Substitutions in a minibinder designed against bacterial YunG

YunG target sequence: MDHVQRKQIYEALIKSWSIETSSKWTIENPAKGQCGVTALVVQDIYGGEIKKTKVRKAWHFYNFIDGQRFDFTEAQFNEKLNYMDIESNREEAFADTNEKQYSMLKKKITKELKLSFDS

Starting binder sequence: NSEAAVQRARELRAFGERLVRRYDPEEPAALRRLDAVLIVIISQMEIQLRDPELSEEARRAIREMRRAVRRMLAGTERLMAQ

The two are predicted to dock like this:
């Protein structure tokens, strides 16, 4: 994933996140609670692996694409993360979300990516 | 209506201005969070501008406020690049 693609998907994700994709969403912390659903959708688009690390007492999910880490929901945390890069999968990431939230993010991200190409 | 839309946009701009002044530069993710919030604010203003019933005056005012928030975003991203 090159720099242009990374910026495009990040901005599209921020615009797509809402209370409908995580019950913890706020305008002040739009990435809050979005890590599982985001890891799934990013893998849908770009492939690669889902990995996890421990943050306090919970698992945090993110993506590895072509050997590079991409954590699009890092901004939800007030602390620097210790990335353990533990192997994970779609089943574990999905346990952090549900079908309604996942379907909603997929729909919104597709729309936002099309709008970014037209601007 | 147009008055309500302009007032909402003014509140969003004021919120962005407060965040720019108050973020903690010692927090590792503070600038990244500010960046994300400013993008959300701009997106909200873009949704307002899709309303065909806005008056020309309201539309112009909301575009001006969006420009101000875009300047905050550009400044935040310059700081992130350091």
């Amino acid at each position: 994933m090159d720099h242009v693609q990374r910026k495009q998907i990040y901005e599209a994700l921020i615009k797509s996140w809402s209370i409908e994709t995580s019950s913890k969403w706020t305008i002040e912390n739009p990435a809050k609670g979005q890590c599982g659903v985001t890891a799934l959708v990013v893998q849908d688009i770009y492939g690669g692996e889902i990995k996890k690390t421990k943050v306090r007492k919970a698992w945090h999910f993110y993506n590895f694409i072509d050997g590079q880490r991409f954590d699009f929901t890092e901004a939800q945390f007030n602390e620097k993360l210790n990335y353990m890069d533990i192997e994970s999968n779609r089943e574990e990431a999905f346990a952090d979300t549900n079908e309604k939230q996942y379907s909603m993010l997929k729909k919104k991200i597709t729309k936002e990516l099309k709008l970014s190409f037209d601007s | 209506n147009s008055e309500a839309a302009v007032q909402r946009a003014r509140e969003l701009r004021a919120f962005g201005e407060r965040l720019v002044r108050r973020y903690d530069p010692e927090e590792p993710a503070a600038l990244r969070r500010l960046d994300a919030v400013l993008i959300v604010i701009i997106s909200q203003m873009e949704i307002q501008l899709r309303d065909p019933e806005l008056s020309e005056e309201a539309r112009r005012a909301i575009r001006e406020m969006r420009r101000a928030v875009r300047r905050m975003l550009a400044g935040t991203e310059r700081l992130m690049a350091q």

All structures and outcomes below reflect computational predictions of the interface, and none was measured in a laboratory.

(1) The starting binder served as the first working design. In its helix 2, p.Val37Trp replaced a valine that rested on target Ile27 and Glu28. The predicted verdict was a severely impaired binder. No reliable pose emerged, possibly because this target loop left no room for an indole ring.

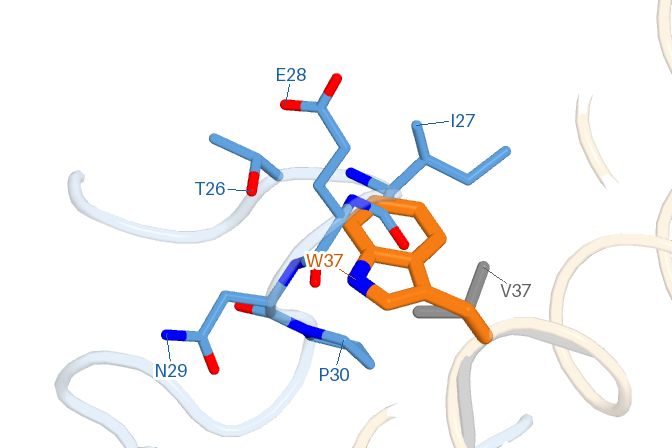
Binder p.Val37Trp laid onto the working design's pose, with the old side chain gray, the new one orange and target residues Thr26 to Pro30 blue. Dashes in these pictures mark polar contacts in a single prediction; the description keeps to bonds found in a majority of the models.

(2) The substitution p.Arg33His removed a helix 2 arginine that lay against target Asn29 and hydrogen-bonded to target Asn78 and the backbone of Ala75, Gln76 and Phe77. The consequence was weaker predicted binding. The binder could not be placed with confidence, and histidine was probably too short to reproduce those bonds.

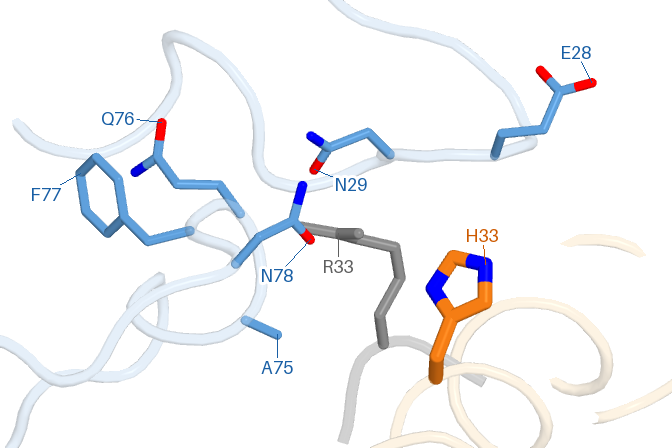
Binder p.Arg33His with target Asn29 and Ala75 to Asn78.

(3) In helix 2, p.Ala36Thr enlarged an alanine that touched target Ile14. Owing to this substitution, the modelled complex weakened. Its geometry was uncertain, but a polar side chain branching close to the backbone may have suited this nonpolar spot poorly.

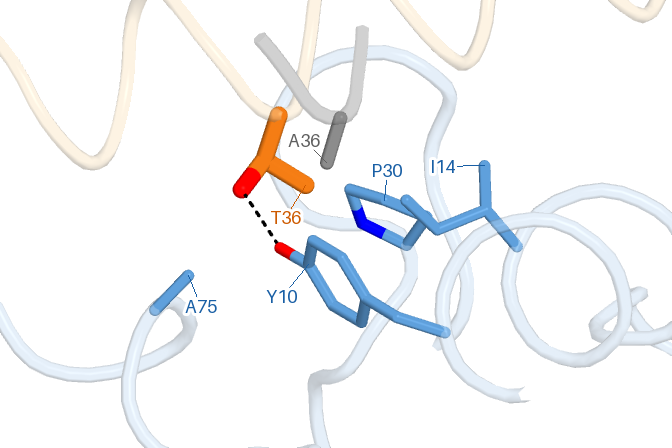
Binder p.Ala36Thr with target Tyr10, Ile14, Pro30 and Ala75.

(4) The variant p.Glu46Tyr exchanged a helix 2 glutamate that only grazed target Lys15. It was judged a much poorer binder in the prediction. No dependable pose was obtained, and the slight original contact did not explain so large a loss.

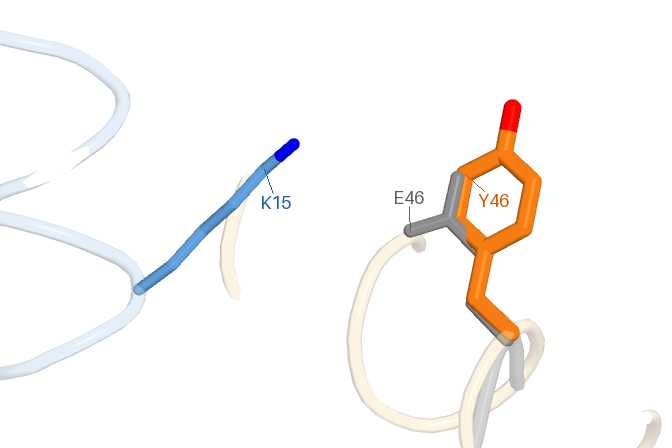
Binder p.Glu46Tyr laid onto the working design's pose, with target Lys15.

(5) With p.Arg33Tyr, a phenol ring replaced the arginine that bonded to the target backbone from Ala75 to Phe77. Greatly weakened binding was the predicted result. The binder's placement was unresolved; a rigid ring with a hydroxyl presumably could not stand in for a flexible chain tipped with hydrogen-bond donors.

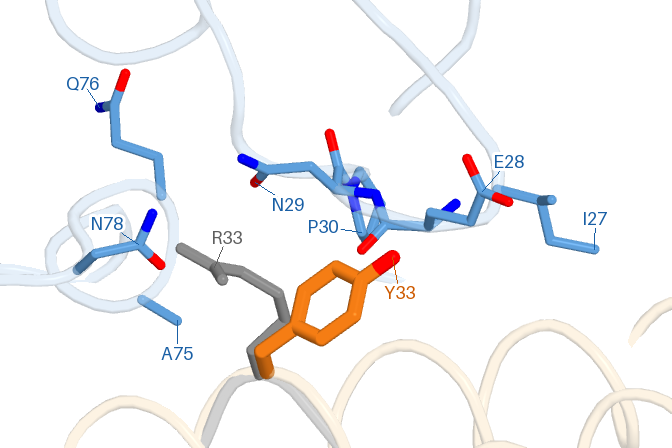
Binder p.Arg33Tyr laid onto the working design's pose, with target Asn29, Ala75, Gln76 and Asn78.

(6) In helix 1, p.Phe15Tyr added a hydroxyl to a ring lying against target Ile27 and Glu28. As a result, the complex was predicted to weaken. Tyrosine kept the contact with target Glu28 but lost Ile27, suggesting that the more polar ring cost useful hydrophobic packing.

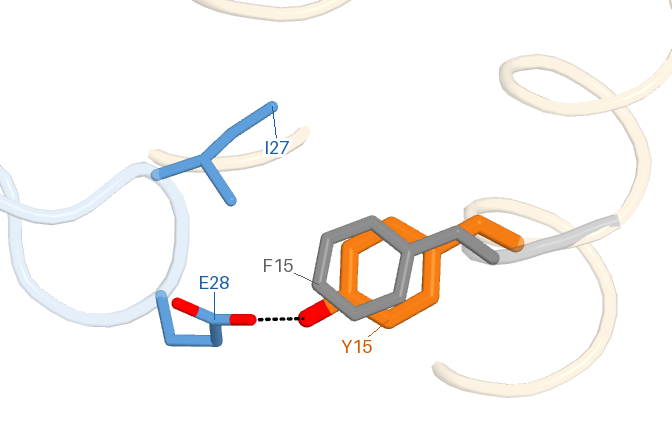
Binder p.Phe15Tyr with target Ile27 and Glu28.

(7) The substitution p.Arg32Met replaced a helix 2 arginine that formed a salt bridge with target Glu74. The computed verdict was an equivalent binder, and the arginine was retained. Methionine merely brushed target Tyr10, Asp71, Glu74 and Ala75, so the salt bridge appeared dispensable.

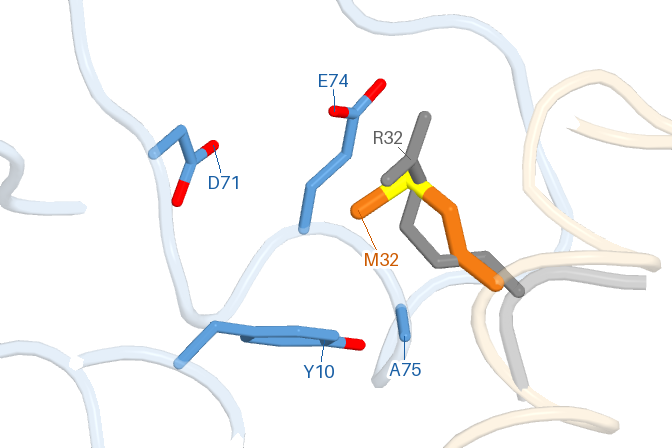
Binder p.Arg32Met with target Tyr10, Asp71, Glu74 and Ala75.

(8) The variant p.Ile39Trp altered a helix 2 isoleucine seated against Ile14 and Lys15 of a target helix. The consequence was a fall in predicted binding. No trustworthy pose resulted, and tryptophan may have been too bulky to lie between the helices.

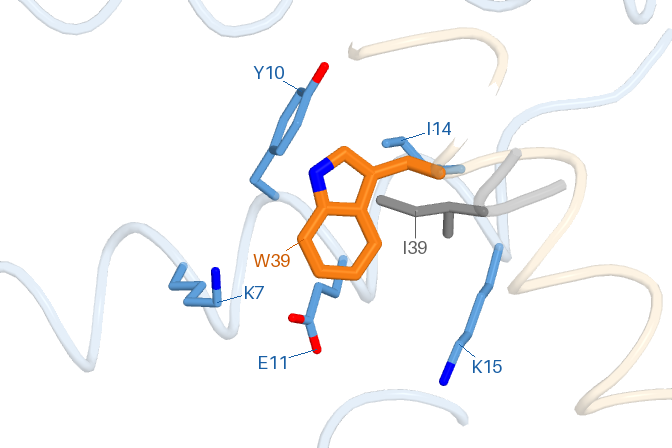
Binder p.Ile39Trp with target Glu11, Ile14 and Lys15.

(9) In the loop before helix 2, p.Ala29Asn replaced an alanine that scarcely reached target Ala75 and Phe77. Owing to this change, the modelled complex strengthened greatly, and the variant became the working design. The asparagine hydrogen-bonded to the backbone of target Glu74 and Phe77 and lay against Glu74 and Ala75. Binder Pro28 also gained contact with target Asn78, and binder Ser43 with target Lys15. The amide probably anchored a loop that alanine had left loosely engaged.

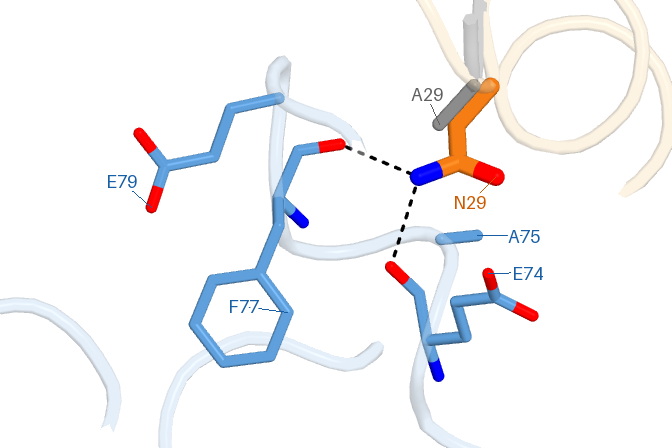
Binder p.Ala29Asn with target Glu74, Ala75, Phe77 and Glu79.

(10) With p.Ala36Trp, an indole replaced the methyl group facing target Ile14. The prediction indicated a severely impaired binder. Tryptophan hydrogen-bonded to target Tyr10 and contacted a broad patch including Ile14, Trp17, Pro30 and Ala75. Binder Arg32 and Asp35 also bonded to target Tyr10, but binder Asn29 and Arg32 lost their hold on target Glu74. The ring seemed to gain its contacts by disturbing the neighbouring interface.

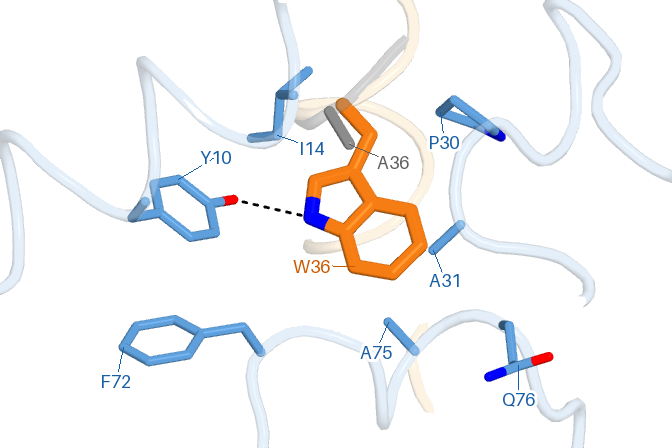
Binder p.Ala36Trp with target Tyr10, Ile14, Pro30 and Ala75.

(11) The substitution p.Arg33Ser shortened the side chain that bonded to the backbone of target Ala75, Gln76 and Phe77. The computed consequence was much weaker binding. Serine only skimmed target Ala75, and binder Ser43 lost contact with target Lys15. Polarity without reach was apparently insufficient.

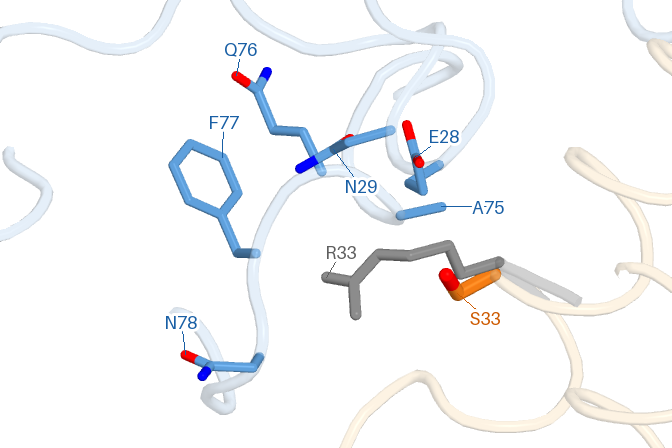
Binder p.Arg33Ser with target Ala75, Gln76 and Phe77.

(12) In helix 2, p.Val40Trp replaced a valine nestled against target Ile27 and Pro30. With this substitution, the predicted complex weakened sharply. Tryptophan touched target Trp25 and Ile27 but not Pro30, while binder Ile39 traded target Lys15 for Glu11. The added bulk likely upset a close fit.

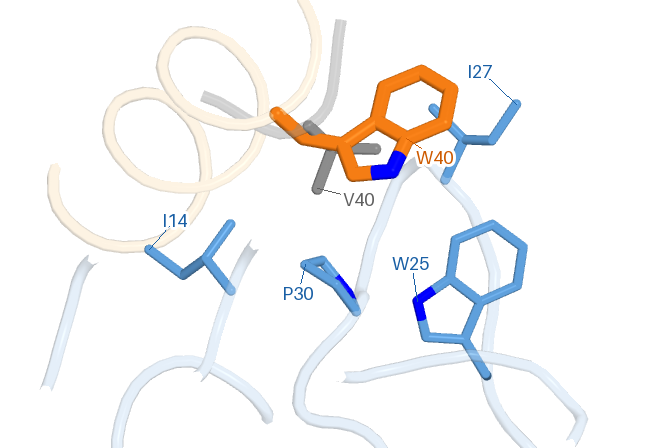
Binder p.Val40Trp with target Trp25, Ile27 and Pro30.

(13) The variant p.Ile41Tyr changed a helix 2 isoleucine in marginal contact with target Ile27. The modelled verdict was an impaired binder. Tyrosine settled against that residue, but binder Phe15 lost target Ile27 and Glu28, suggesting that the two rings competed for the same surface.

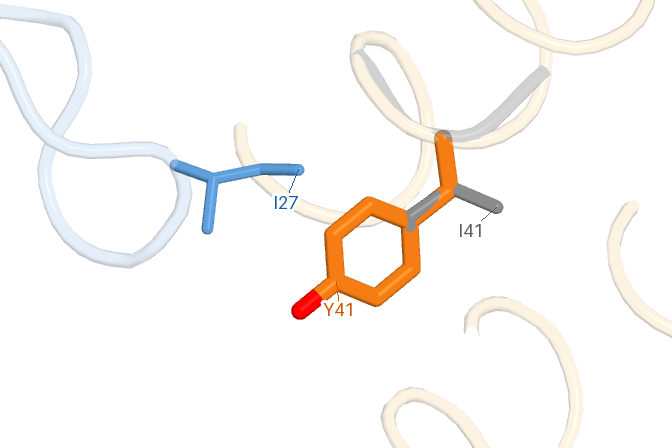
Binder p.Ile41Tyr with target Ile27.

(14) With p.Arg33Phe, a nonpolar ring took the place of the arginine bonded to the target backbone at Ala75 to Phe77. A large loss of predicted binding followed. The pose was undetermined, but the phenylalanine side chain had no hydrogen-bond donor, which plausibly contributed.

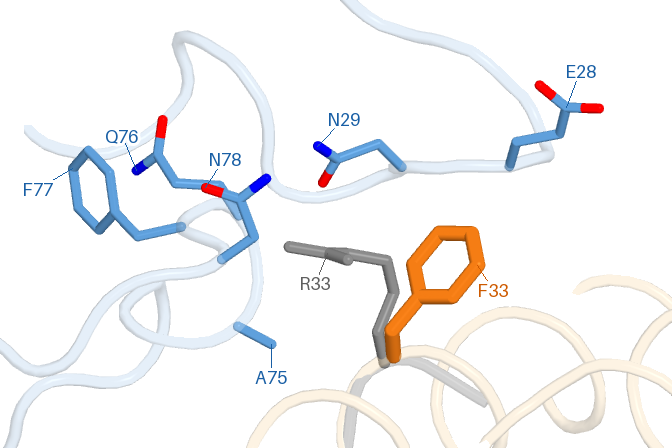
Binder p.Arg33Phe laid onto the working design's pose, with target Ala75 to Asn78.

(15) Farther along helix 2, p.Ile47Arg replaced an isoleucine with no consistent target contact. Owing to the substitution, the computed complex strengthened, and this variant became the working design. Arginine only grazed target Lys15, which binder Ser43 no longer touched, and binder Arg50 ceased to lie near target Lys111. Relief of that charge repulsion may have helped, although the contacts gave no firm explanation.

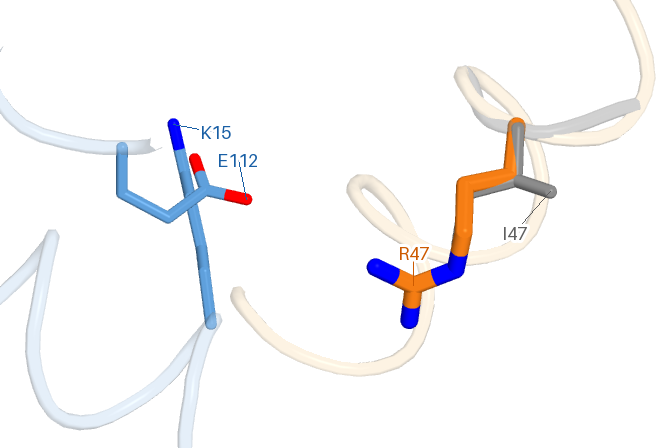
Binder p.Ile47Arg with target Lys15 and Glu112.

(16) The substitution p.Asp35Arg reversed the charge of a helix 2 residue that lightly touched target Tyr10. The variant was predicted to be an equivalent binder and was not carried forward. Arginine formed a salt bridge with target Glu11 but approached the positive target Lys7, which lost its salt bridge to binder Glu77. Binder Arg50 again neared target Lys111, and binder Arg33 lost packing against target Ala75. Gains and losses probably cancelled.

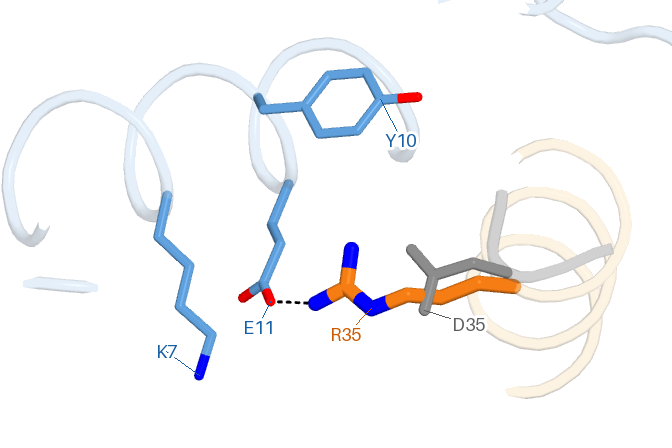
Binder p.Asp35Arg with target Lys7, Tyr10 and Glu11.

(17) The variant p.Val37Ser put a small polar residue in place of the valine resting on target Glu28. The consequence was stronger predicted binding, and the substitution joined the working design. Serine hydrogen-bonded to the backbone of target Ile27 and Glu28. Binder Arg33, Ala36 and Ile41 gained packing against target Asn29, Pro30 and Ile27, respectively, although Arg33 lost its bond to target Gln76. Unlike tryptophan, serine probably let the target loop sit close while satisfying its polar backbone.

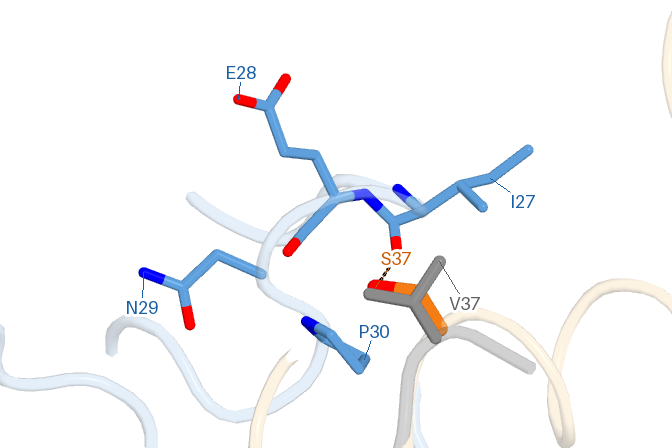
Binder p.Val37Ser with target Ile27 to Pro30.

(18) With p.Arg32Asn, a short amide replaced the arginine paired with target Glu74. After this change, the modelled complex held about as well as before, and the working design was unchanged. Asparagine made only glancing contact with target Tyr10 and Ala75, again implying that the salt bridge added little.

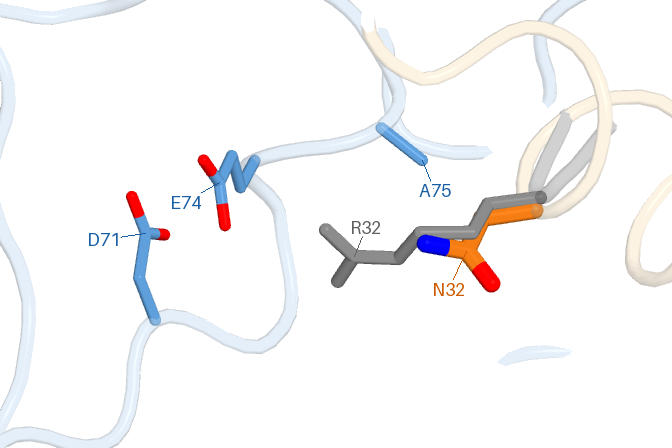
Binder p.Arg32Asn with target Asp71, Glu74 and Ala75.

(19) The substitution p.Ala36Met lengthened the alanine that now touched target Ile14 and Pro30. The predicted verdict was an equivalent binder, and alanine was kept. Methionine additionally reached target Tyr10, Trp17 and Ala75, and binder Asp35 hydrogen-bonded to target Tyr10. Its flexible, unbranched chain may have fitted where threonine and tryptophan had not, though those were tested in earlier working designs.

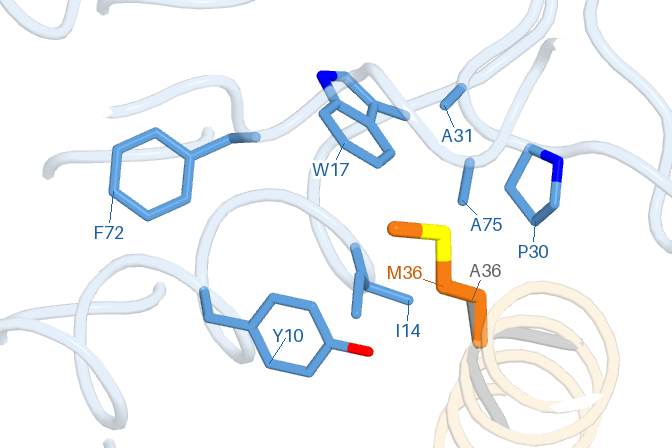
Binder p.Ala36Met with target Tyr10, Ile14, Trp17, Pro30 and Ala75.

The best design overall was p.Ala29Asn/p.Val37Ser/p.Ile47Arg. Its interface was modelled with confidence, and it was predicted to bind far better than the starting binder.

Final binder sequence: NSEAAVQRARELRAFGERLVRRYDPEEPNALRRLDASLIVIISQMERQLRDPELSEEARRAIREMRRAVRRMLAGTERLMAQ

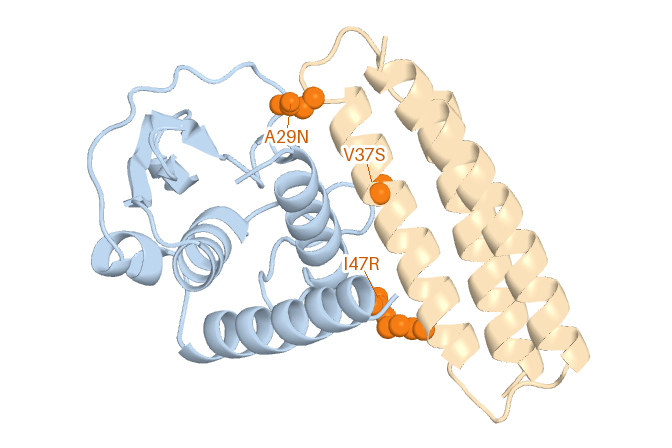
The whole final complex, with YunG pale blue, the binder pale orange and the side chains that differ from the start as orange spheres.

Against YunG, the predictions favored a binder that hydrogen-bonded to the target backbone in two regions. Binder Asn29 and the long Arg33 side chain held the target stretch from Glu74 to Phe77, while the small, polar binder Ser37 held target Ile27 and Glu28. Nonpolar packing completed the interface, with binder Ala36, Ile39 and Val40 covering target Ile14, Lys15, Ile27 and Pro30, and binder Phe15 and Ile41 meeting target Ile27. At the periphery, arginine was preferred to isoleucine at binder position 47. Binder positions 32 and 35 tolerated the replacements tried, and position 36 accepted methionine without benefit.

The predictions disfavored every tested replacement of binder Arg33, along with threonine at position 36, tryptophan at 36, 37, 39 or 40, and tyrosine at 15, 41 or 46. Larger rings brought no predicted gain even where they added contacts, probably because they displaced interactions already in place.